Scientist: The target is a MULE transposase domain-containing protein from Bifidobacteriaceae, possibly just one domain of it, and the binder is a 94-residue minibinder.

Target sequence: MALPNVPARSLPIARATLTRHIAWCWNVPVPRPPVTGVVESQILMDGIYLPYGWCLLIAMNTKHVLAWQWCTRESTASYTALLHQLVKPDCVCLDGGIGAHTTLKNVWPEVKVQRCLVHVARNVRTYLTSHPHSDAGRSLLGLSKKLLKVETINQAIQWEELLNQWYQTYGHLIHERTRNPCYPYESPAWWYTHNRLRKAYRLLERLTKKQNLFTYLDPELAKHGELLRSTNRLEGGPNKTIRRLLLVHTGLSEPHMRCAVEWILQSMSEKTYYYH

Starting design: MDLAEFFKKLNLSKKEVKEFLRIIERFYSKNPKIDIDDIDDLVEEFQEKFGDKFKDEDIVDELYDVLKKLFEDSDDAEDLDEALQEIIEEAFKR

Predicted complex (target, then binder):
């Protein structure tokens, strides 16, 4: 690594293989993204677990990393520290993490929430499997796949109608109970006969009622920029690049690992010219 | 407020505490990453099985907060098992 004193604008880490250039960064301070005061239309948030027991929370808009927070887990305290680095956006896109949602309620209680539709569909598939054997399961899995393809408000209304029709046809199944024949000698007294089907339906129903599925279609929110339905741009951007770096460089020390990761994030942030 | 304090506030019997804890154990033994959707499922099941104790919206809100704290504070299934065992001991000390 030949250029430890090169200015912050110097090397496009994404163009060079990260393996080839990371050693120069041990001794160069990582510039933080500027606090611009810009109200983002949408912020994506996610956490990634890293070696040495670290967790890293990342916030980005649709194009650039905005902030990150080192922590030991995705806790309320960790997300609070992340959000304090940011201006409240119109909308946040994230998965169902407890710490993140608790923090949103506490710090940004009026922010619009978009649940990552990819994670929602994956959760439904986990409950139902990829090949359900019942008509109810196949139909509900199909609705979760259709969810990912909703592009217009009319399609969202149609999707919600199909979910209601599913309940009218199959809802009796999610209320069925199986009596425990060993009760009261063994607990519980009963369980839901089709518990996985119930969980998949209730997930979709609750998110529909919370209005967390289709915020990307709201024209009032879209006035100020692009709105995404998933966190894929964060997961396929900074998270993927970080994981690839660490896969190739399995022997980085803790300080070198953190430094390399922060240079990746800086390279994906809006550029700050140290001369301005 | 932790879960043991919550059980005492509701005057749950030892049998009710054990049933409550078995419901929790079933959720995390099959799913090591608990999220807010799992909390919603847990609260719904508690409302169904303990009905009258959870008609008060303030009590339901407290249940959400207690469960969120329980699962946020636990890093894995081993930590959660230890936390639940401590809750059993605390609930039966009185």
């Amino acid at each position: 690594m030949a250029l430890p004193n090169v200015p912050a604008r110097s090397l496009p880490i994404a163009r060079a293989t990260l393996t080839r250039h990371i050693a120069w960064c041990w001794n160069v301070p990582v510039p933080r993204p500027p606090v611009t005061g810009v109200v983002e239309s949408q912020i994506l948030m996610d956490g990634i677990y890293l070696p040495y027991g670290w967790c890293l929370l990342i916030a980005m808009n649709t194009k650039h990393v905005l902030a990150w927070q080192w922590c030991t887990r995705e806790s309320t305290a960790s997300y609070t520290a992340l959000l304090h680095q940011l201006v409240k956006p119109d909308c946040v896109c994230l998965d169902g993490g407890i710490g993140a949602h608790t923090t949103l309620k506490n710090v940004w209680p009026e922010v619009k929430v978009q649940r990552c539709l990819v994670h929602v569909a994956r959760n439904v598939r986990t409950y139902l499997t990829s090949h359900p054997h019942s008509d109810a399961g196949r139909s509900l899995l199909g609705l979760s796949k259709k969810l990912l393809k909703v592009e217009t408000i009319n399609q969202a209304i149609q999707w919600e109608e199909l979910l209601n029709q599913w309940y009218q046809t199959y809802g009796h199944l999610i209320h069925e109970r199986t009596r425990n024949p060993c009760y009261p000698y063994e607990s519980p007294a009963w369980w839901y006969t089709h518990n996985r089907l119930r969980k998949a339906y209730r997930l979709l129903e609750r998110l529909t009622k919370k209005q967390n599925l289709f915020t990307y279609l709201d024209p009032e929110l879209a006035k100020h920029g692009e709105l995404l339905r998933s966190t894929n741009r964060l997961e396929g951007g900074p998270n993927k690049t970080i994981r690839r770096l660490l896969l190739v460089h399995t022997g980085l020390s803790e300080p070198h690992m953190r430094c390399a990761v922060e240079w990746i994030l800086q390279s994906m942030s809006e550029k700050t010219y140290y001369y301005h | 407020m932790d879960l043991a304090e919550f059980f005492k506030k509701l005057n749950l019997s030892k049998k009710e505490v054990k049933e409550f804890l078995r419901i929790i154990e079933r959720f995390y033994s099959k799913n090591p990453k608990i999220d807010i959707d799992d909390i919603d499922d847990l609260v719904e099941e508690f409302q169904e099985k303990f009905g009258d104790k959870f008609k008060d919206e303030d009590i339901v809100d407290e249940l959400y907060d207690v469960l969120k704290k329980l699962f946020e504070d636990s890093d894995d299934a081993e930590d959660l098992d230890e936390a639940l065992q401590e809750i059993i001991e605390e609930a039966f000390k009185r």

How does this design sit?

Colleague: The structures and outcomes here all come from a computer model's assessment of the interface, and none is measured. The binder's third helix makes most of the contacts. Its I36 and I39 rest against target I98, and I36 forms a backbone hydrogen bond with target G96. Along that helix, D37, D40, D41 and E44 form salt bridges with a basic surface that includes target R115, R198, R202 and R206, while E48 and K49 reach target W190. From the fourth helix, binder E72 and D73 meet the target stretch from R73 to T76.

Scientist: What happens in the first round, with Y28F+G51P?

Colleague: The modelled interface improves, and this becomes the reference. Neither binder position, 28 in the second helix or 51 in a loop, holds a steady target contact before or after. Binder E44 even stops packing against target R202, so the contacts don't explain the gain. Proline may stiffen the loop, but the two mutations cannot be judged separately.

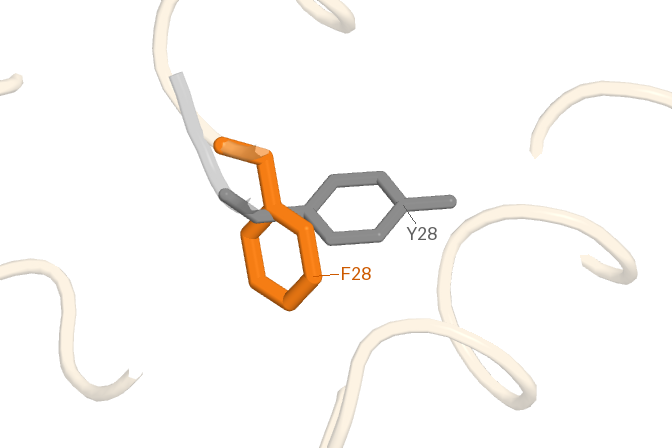
Binder mutation Y28F, with no target residue near enough to draw; in the close-ups the old side chain is gray, the new one orange and target residues blue. Here and below, any dashes link polar atoms that lie close in one sampled model; the description keeps to bonds found in a majority of the models.

Scientist: And D35Y, in the loop leading into the third helix?

Colleague: It is predicted to destabilize the complex severely, so the reference stays. D35 lies against target G96, but with tyrosine the model finds no convincing placement for the binder. Perhaps the ring cannot be accommodated with these neighbours in this pose.

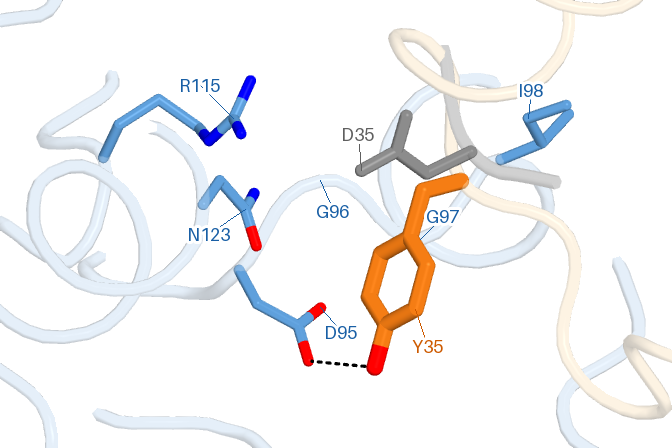
D35Y beside target D95, G96, G97, I98, R115 and N123.

Scientist: What about K33H+D41Y, in that loop and the third helix?

Colleague: The modelled interface deteriorates, and both are dropped. Binder K33 only grazes target E74, and histidine makes no lasting contact. D41 gives up its salt bridge with target R206, while the tyrosine hydrogen bonds to N195 and lies against R198, K199 and R202. Binder E44 also loses its bridge to R198, and I36 its contact with I98. This basic surface may value charge pairing above extra packing, though K33H could share the blame.

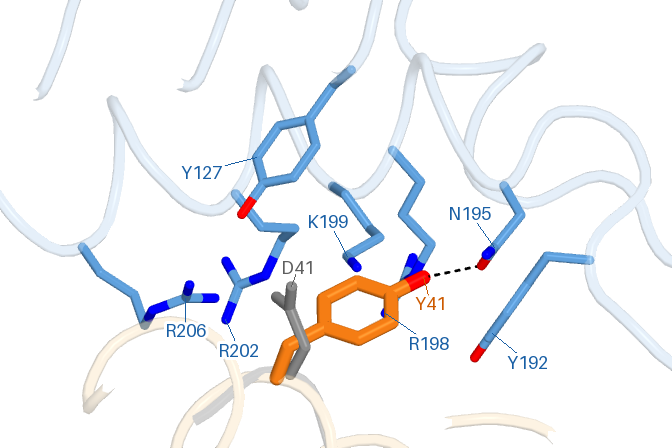
D41Y among target Y127, Y192, N195, R198, K199, R202 and R206.

Scientist: How does D35Y+I36L+E72A fare?

Colleague: This combination is predicted to stabilize the complex, and it becomes the reference. The pose shifts. Binder Y35 lies against target G96, and L36 keeps the backbone hydrogen bond to G96 and the packing on I98 and H101. In the fourth helix, E72 had contacted target R73, S75 and T76. Alanine bonds to T76 through its backbone and nestles against I98 and T102.

Elsewhere, binder F28 gains packing on target R73, the backbone of N31 hydrogen bonds to that arginine, and K33 pairs with target D46. Binder D37 loses R115 and L203, and E19 loses P188. Since D35Y fails alone, its setting evidently matters. The small alanine may allow a new fit, but no mutation can take sole credit.

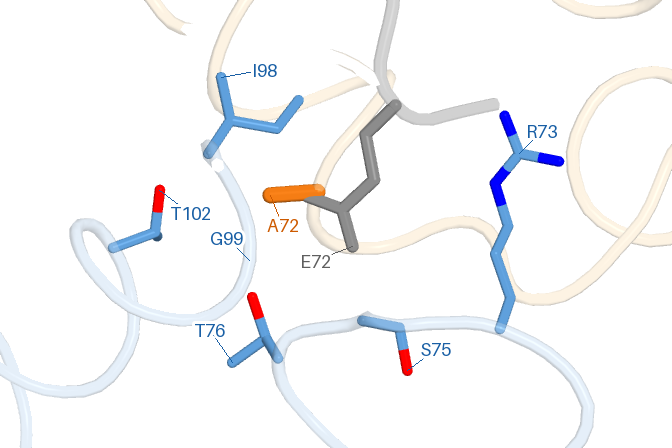
E72A with target R73, S75, T76, I98, G99 and T102.

Scientist: What does F71Y do, next door in the fourth helix?

Colleague: The modelled interface deteriorates sharply, so F71 stays. The phenylalanine only brushes target I98, whereas tyrosine packs against I98 and R73 and bonds to R73 through its backbone. Other contacts appear too, including binder S74 with R73. However, binder F28 and N31 both lose R73, and A72 loses I98. The added hydroxyl seems to rearrange this corner, replacing contacts with less useful ones.

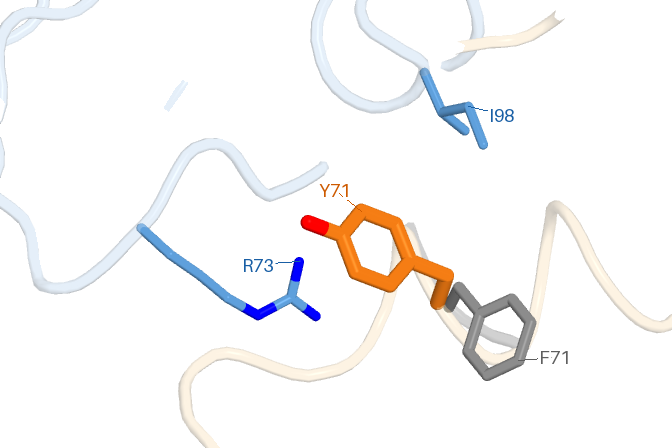
F71Y near target R73 and I98.

Scientist: And F28P+A72M?

Colleague: A large destabilization is predicted, and the reference is unchanged. Binder F28 had rested on target R73, and A72 against T76, I98 and T102, but the variant has no reliable pose. Proline could disrupt the second helix, and methionine could crowd the space alanine occupies. Either might be enough.

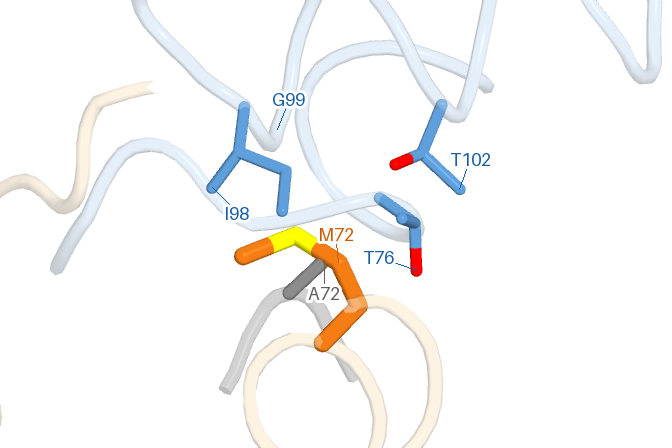
A72M with target T76, I98, G99 and T102.

Scientist: How about N31D, in the loop after the second helix?

Colleague: The modelled interface deteriorates greatly, and we keep N31. Its backbone hydrogen bond to target R73 gives way to a marginal contact, and binder A72 comes off I98. An acid near an arginine sounds attractive, yet no salt bridge forms. The new charge may instead alter how the loop sits.

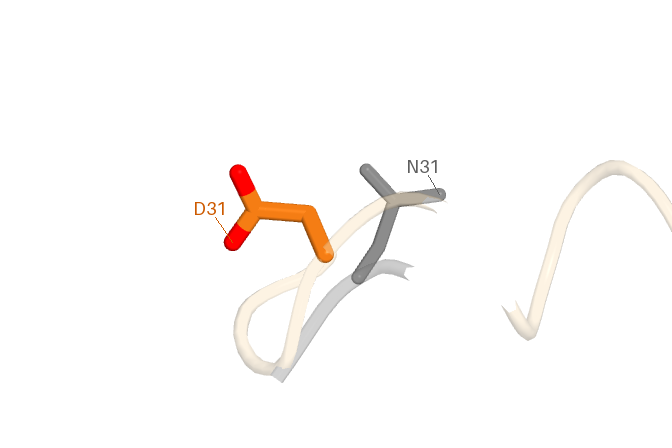
N31D, with no target residue close enough to be drawn.

Scientist: What comes of D37I+A72Y, in the third and fourth helices?

Colleague: The pair is predicted to destabilize the complex strongly and is discarded. Binder D37 only skims target N123, Y127 and L203, while A72 sits snugly by I98 and T102. With both replaced, the model cannot place the binder with confidence. This again suggests little room at position 72 in the shifted pose, although each bulky replacement there comes with a second mutation.

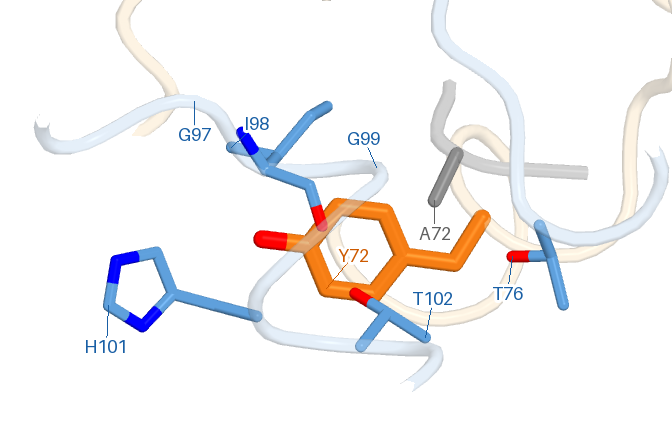
A72Y, laid onto the earlier design's pose, with target T76, G97, I98, G99, H101 and T102.

Scientist: And D61E, in the fourth helix?

Colleague: The modelled interface is essentially unchanged, so the reference stands. Neither acid makes steady contact with the target, which fits a neutral result. Binder E48 picks up a backbone hydrogen bond with target A189, without any evident benefit.

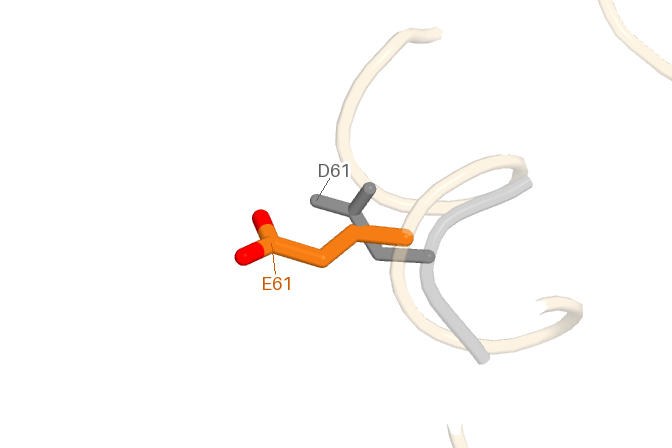
D61E, which has no target residue near enough to show.

Scientist: What happens with Y35F, back in the loop?

Colleague: It brings a steep deterioration of the modelled interface, so Y35 remains. Tyrosine lies against target G96, and phenylalanine against both G96 and G97. Only a hydroxyl is removed, and it has no identified hydrogen bond to the target, so the contacts leave the loss unexplained. This position may need a polar tip, which the original aspartate also has.

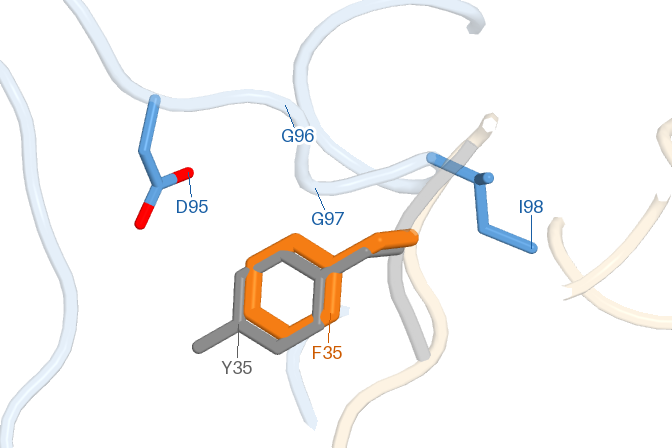
Y35F beside target D95, G96, G97 and I98.

Scientist: And E48Q, toward the end of the third helix?

Colleague: The modelled interface improves, giving a new reference. E48 rests on target P188, whereas glutamine packs against W190 and forms a backbone hydrogen bond with A189. Binder K49 now meets P188, and P51 settles against Y183 and A189. A neutral amide may suit this largely nonpolar patch better than a charge does. The A189 bond also appears with D61E, to no effect, so the added packing is the likelier explanation.

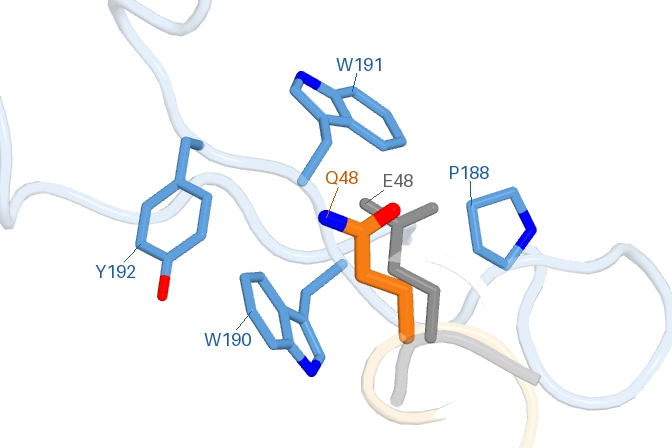
E48Q with target P188, W190, W191 and Y192.

Scientist: What about I34E+D37N+D75G, covering two loops and the third helix?

Colleague: Together they are predicted to destabilize the complex substantially, and none is kept. Binder E34 retains the backbone bond and packing that I34 has with target I98, but puts a charge against that hydrophobic side chain. N37 gains a hydrogen bond to target Y127. G75 trades the aspartate's bond with target S75 for a backbone bond to T72. Binder N31 also loses R73, and D73 loses T76. The charge or the glycine's flexibility could be responsible, but this round cannot separate the three mutations.

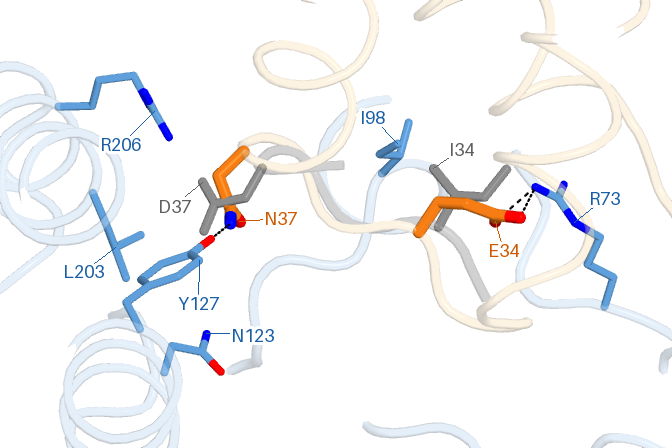
I34E and D37N with target R73, I98, N123, Y127, L203 and R206.

Scientist: How does E44D do, in the third helix?

Colleague: It is predicted to stabilize the complex and is carried forward as the reference. The shorter acid keeps the salt bridges with target R198 and R202 while giving up packing on Y192. Binder D41 gains a bridge to R202, and D40 moves its packing from R206 to R202. Aspartate may let the neighbouring acids gather more effectively around that arginine.

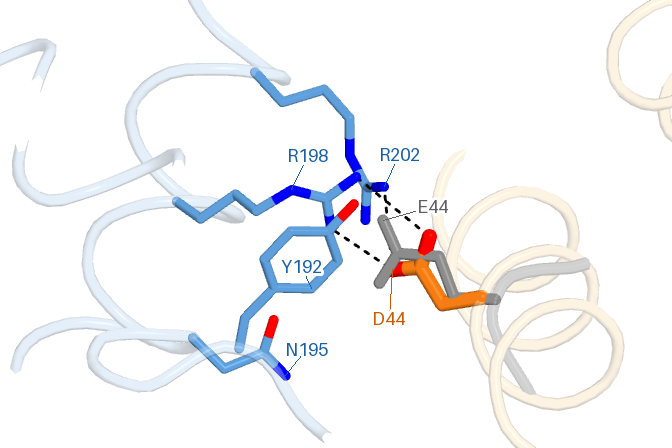
E44D with target Y192, N195, R198 and R202.

Scientist: And Q47E+F71L+D73N, across the third and fourth helices?

Colleague: The modelled interface holds about level, and the reference stays. Binder position 47 remains at the fringe of target W190, now also grazing Y192. L71 brushes I98 as phenylalanine does, and N73 keeps the hydrogen bond to target T76. With the contacts so similar, little change makes sense.

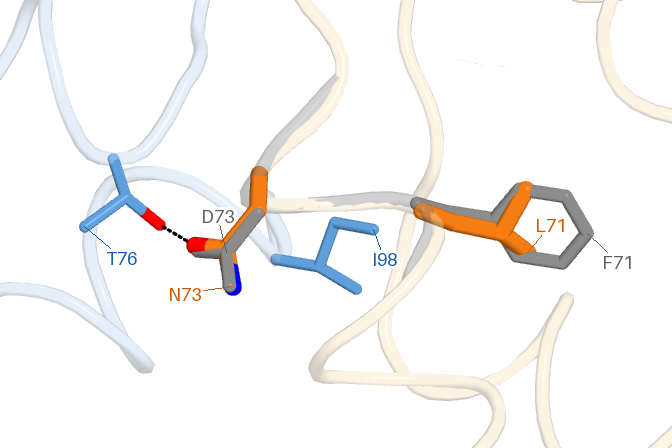
D73N and F71L with target T76 and I98.

Scientist: What does K69T+D73N give, both in the fourth helix?

Colleague: No appreciable change in stability is predicted, so neither is adopted. Binder position 69 has no steady target contact with either side chain, and N73 again bonds to T76, suggesting that this bond needs no charge. Binder I39 loses its packing on I98 at no apparent cost.

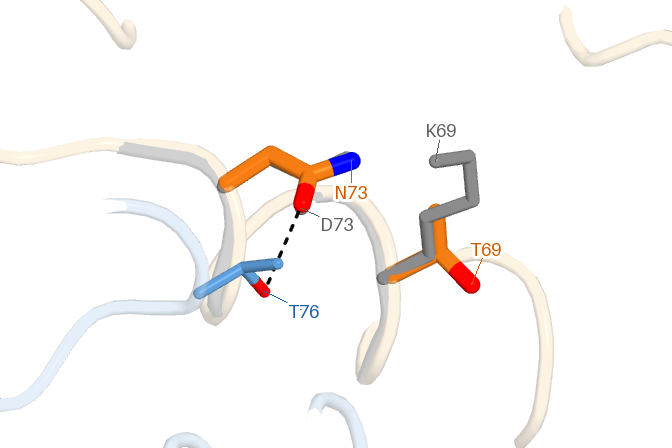
D73N and K69T with target T76.

Scientist: Which design comes out best overall?

Colleague: The reference from the E44D round, which carries Y28F+D35Y+I36L+E44D+E48Q+G51P+E72A. Its modelled interface is greatly improved over the start, and the pose is predicted with confidence.

Final design: MDLAEFFKKLNLSKKEVKEFLRIIERFFSKNPKIYLDDIDDLVDEFQQKFPDKFKDEDIVDELYDVLKKLFADSDDAEDLDEALQEIIEEAFKR

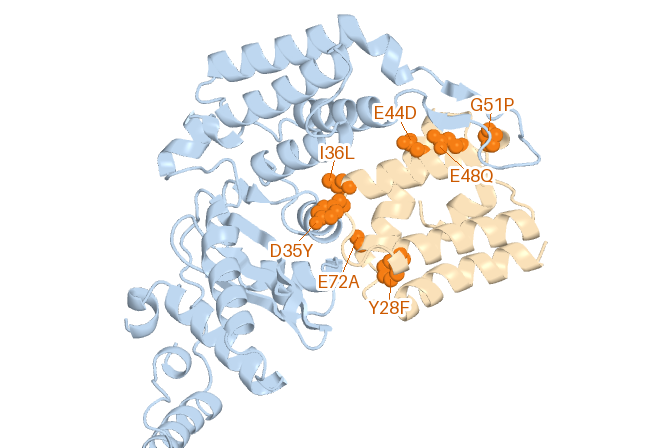
The whole final complex, with the target pale blue, the binder pale orange and side chains that differ from the start as orange spheres.

Scientist: So what does this target want from a binder?

Colleague: The predictions favor hydrophobic side chains around target I98, supplied by binder I34, L36 and a small A72, with backbone hydrogen bonds to G96, I98 and T76. In this pose they favor tyrosine at binder 35 and asparagine at 31. Binder F28 and N31 hold target R73, and K33 pairs with target D46, E74 and D95. Facing target R198, K199, R202 and R206, they favor acids at binder 40, 41 and 44, with aspartate preferred at 44. Against the target loop around P188 and W190, they favor neutral glutamine at 48, supported by P51.

The single mutations to avoid are N31D, Y35F and F71Y. Bulk at 72, charge at 34 and a ring at 41 also look unfavorable, though each is seen only in combination. Binder positions 47, 61, 69 and 73 appear tolerant of the modest swaps tried. Adding a contact is not enough in these predictions, especially when it displaces those already holding target R73 and I98.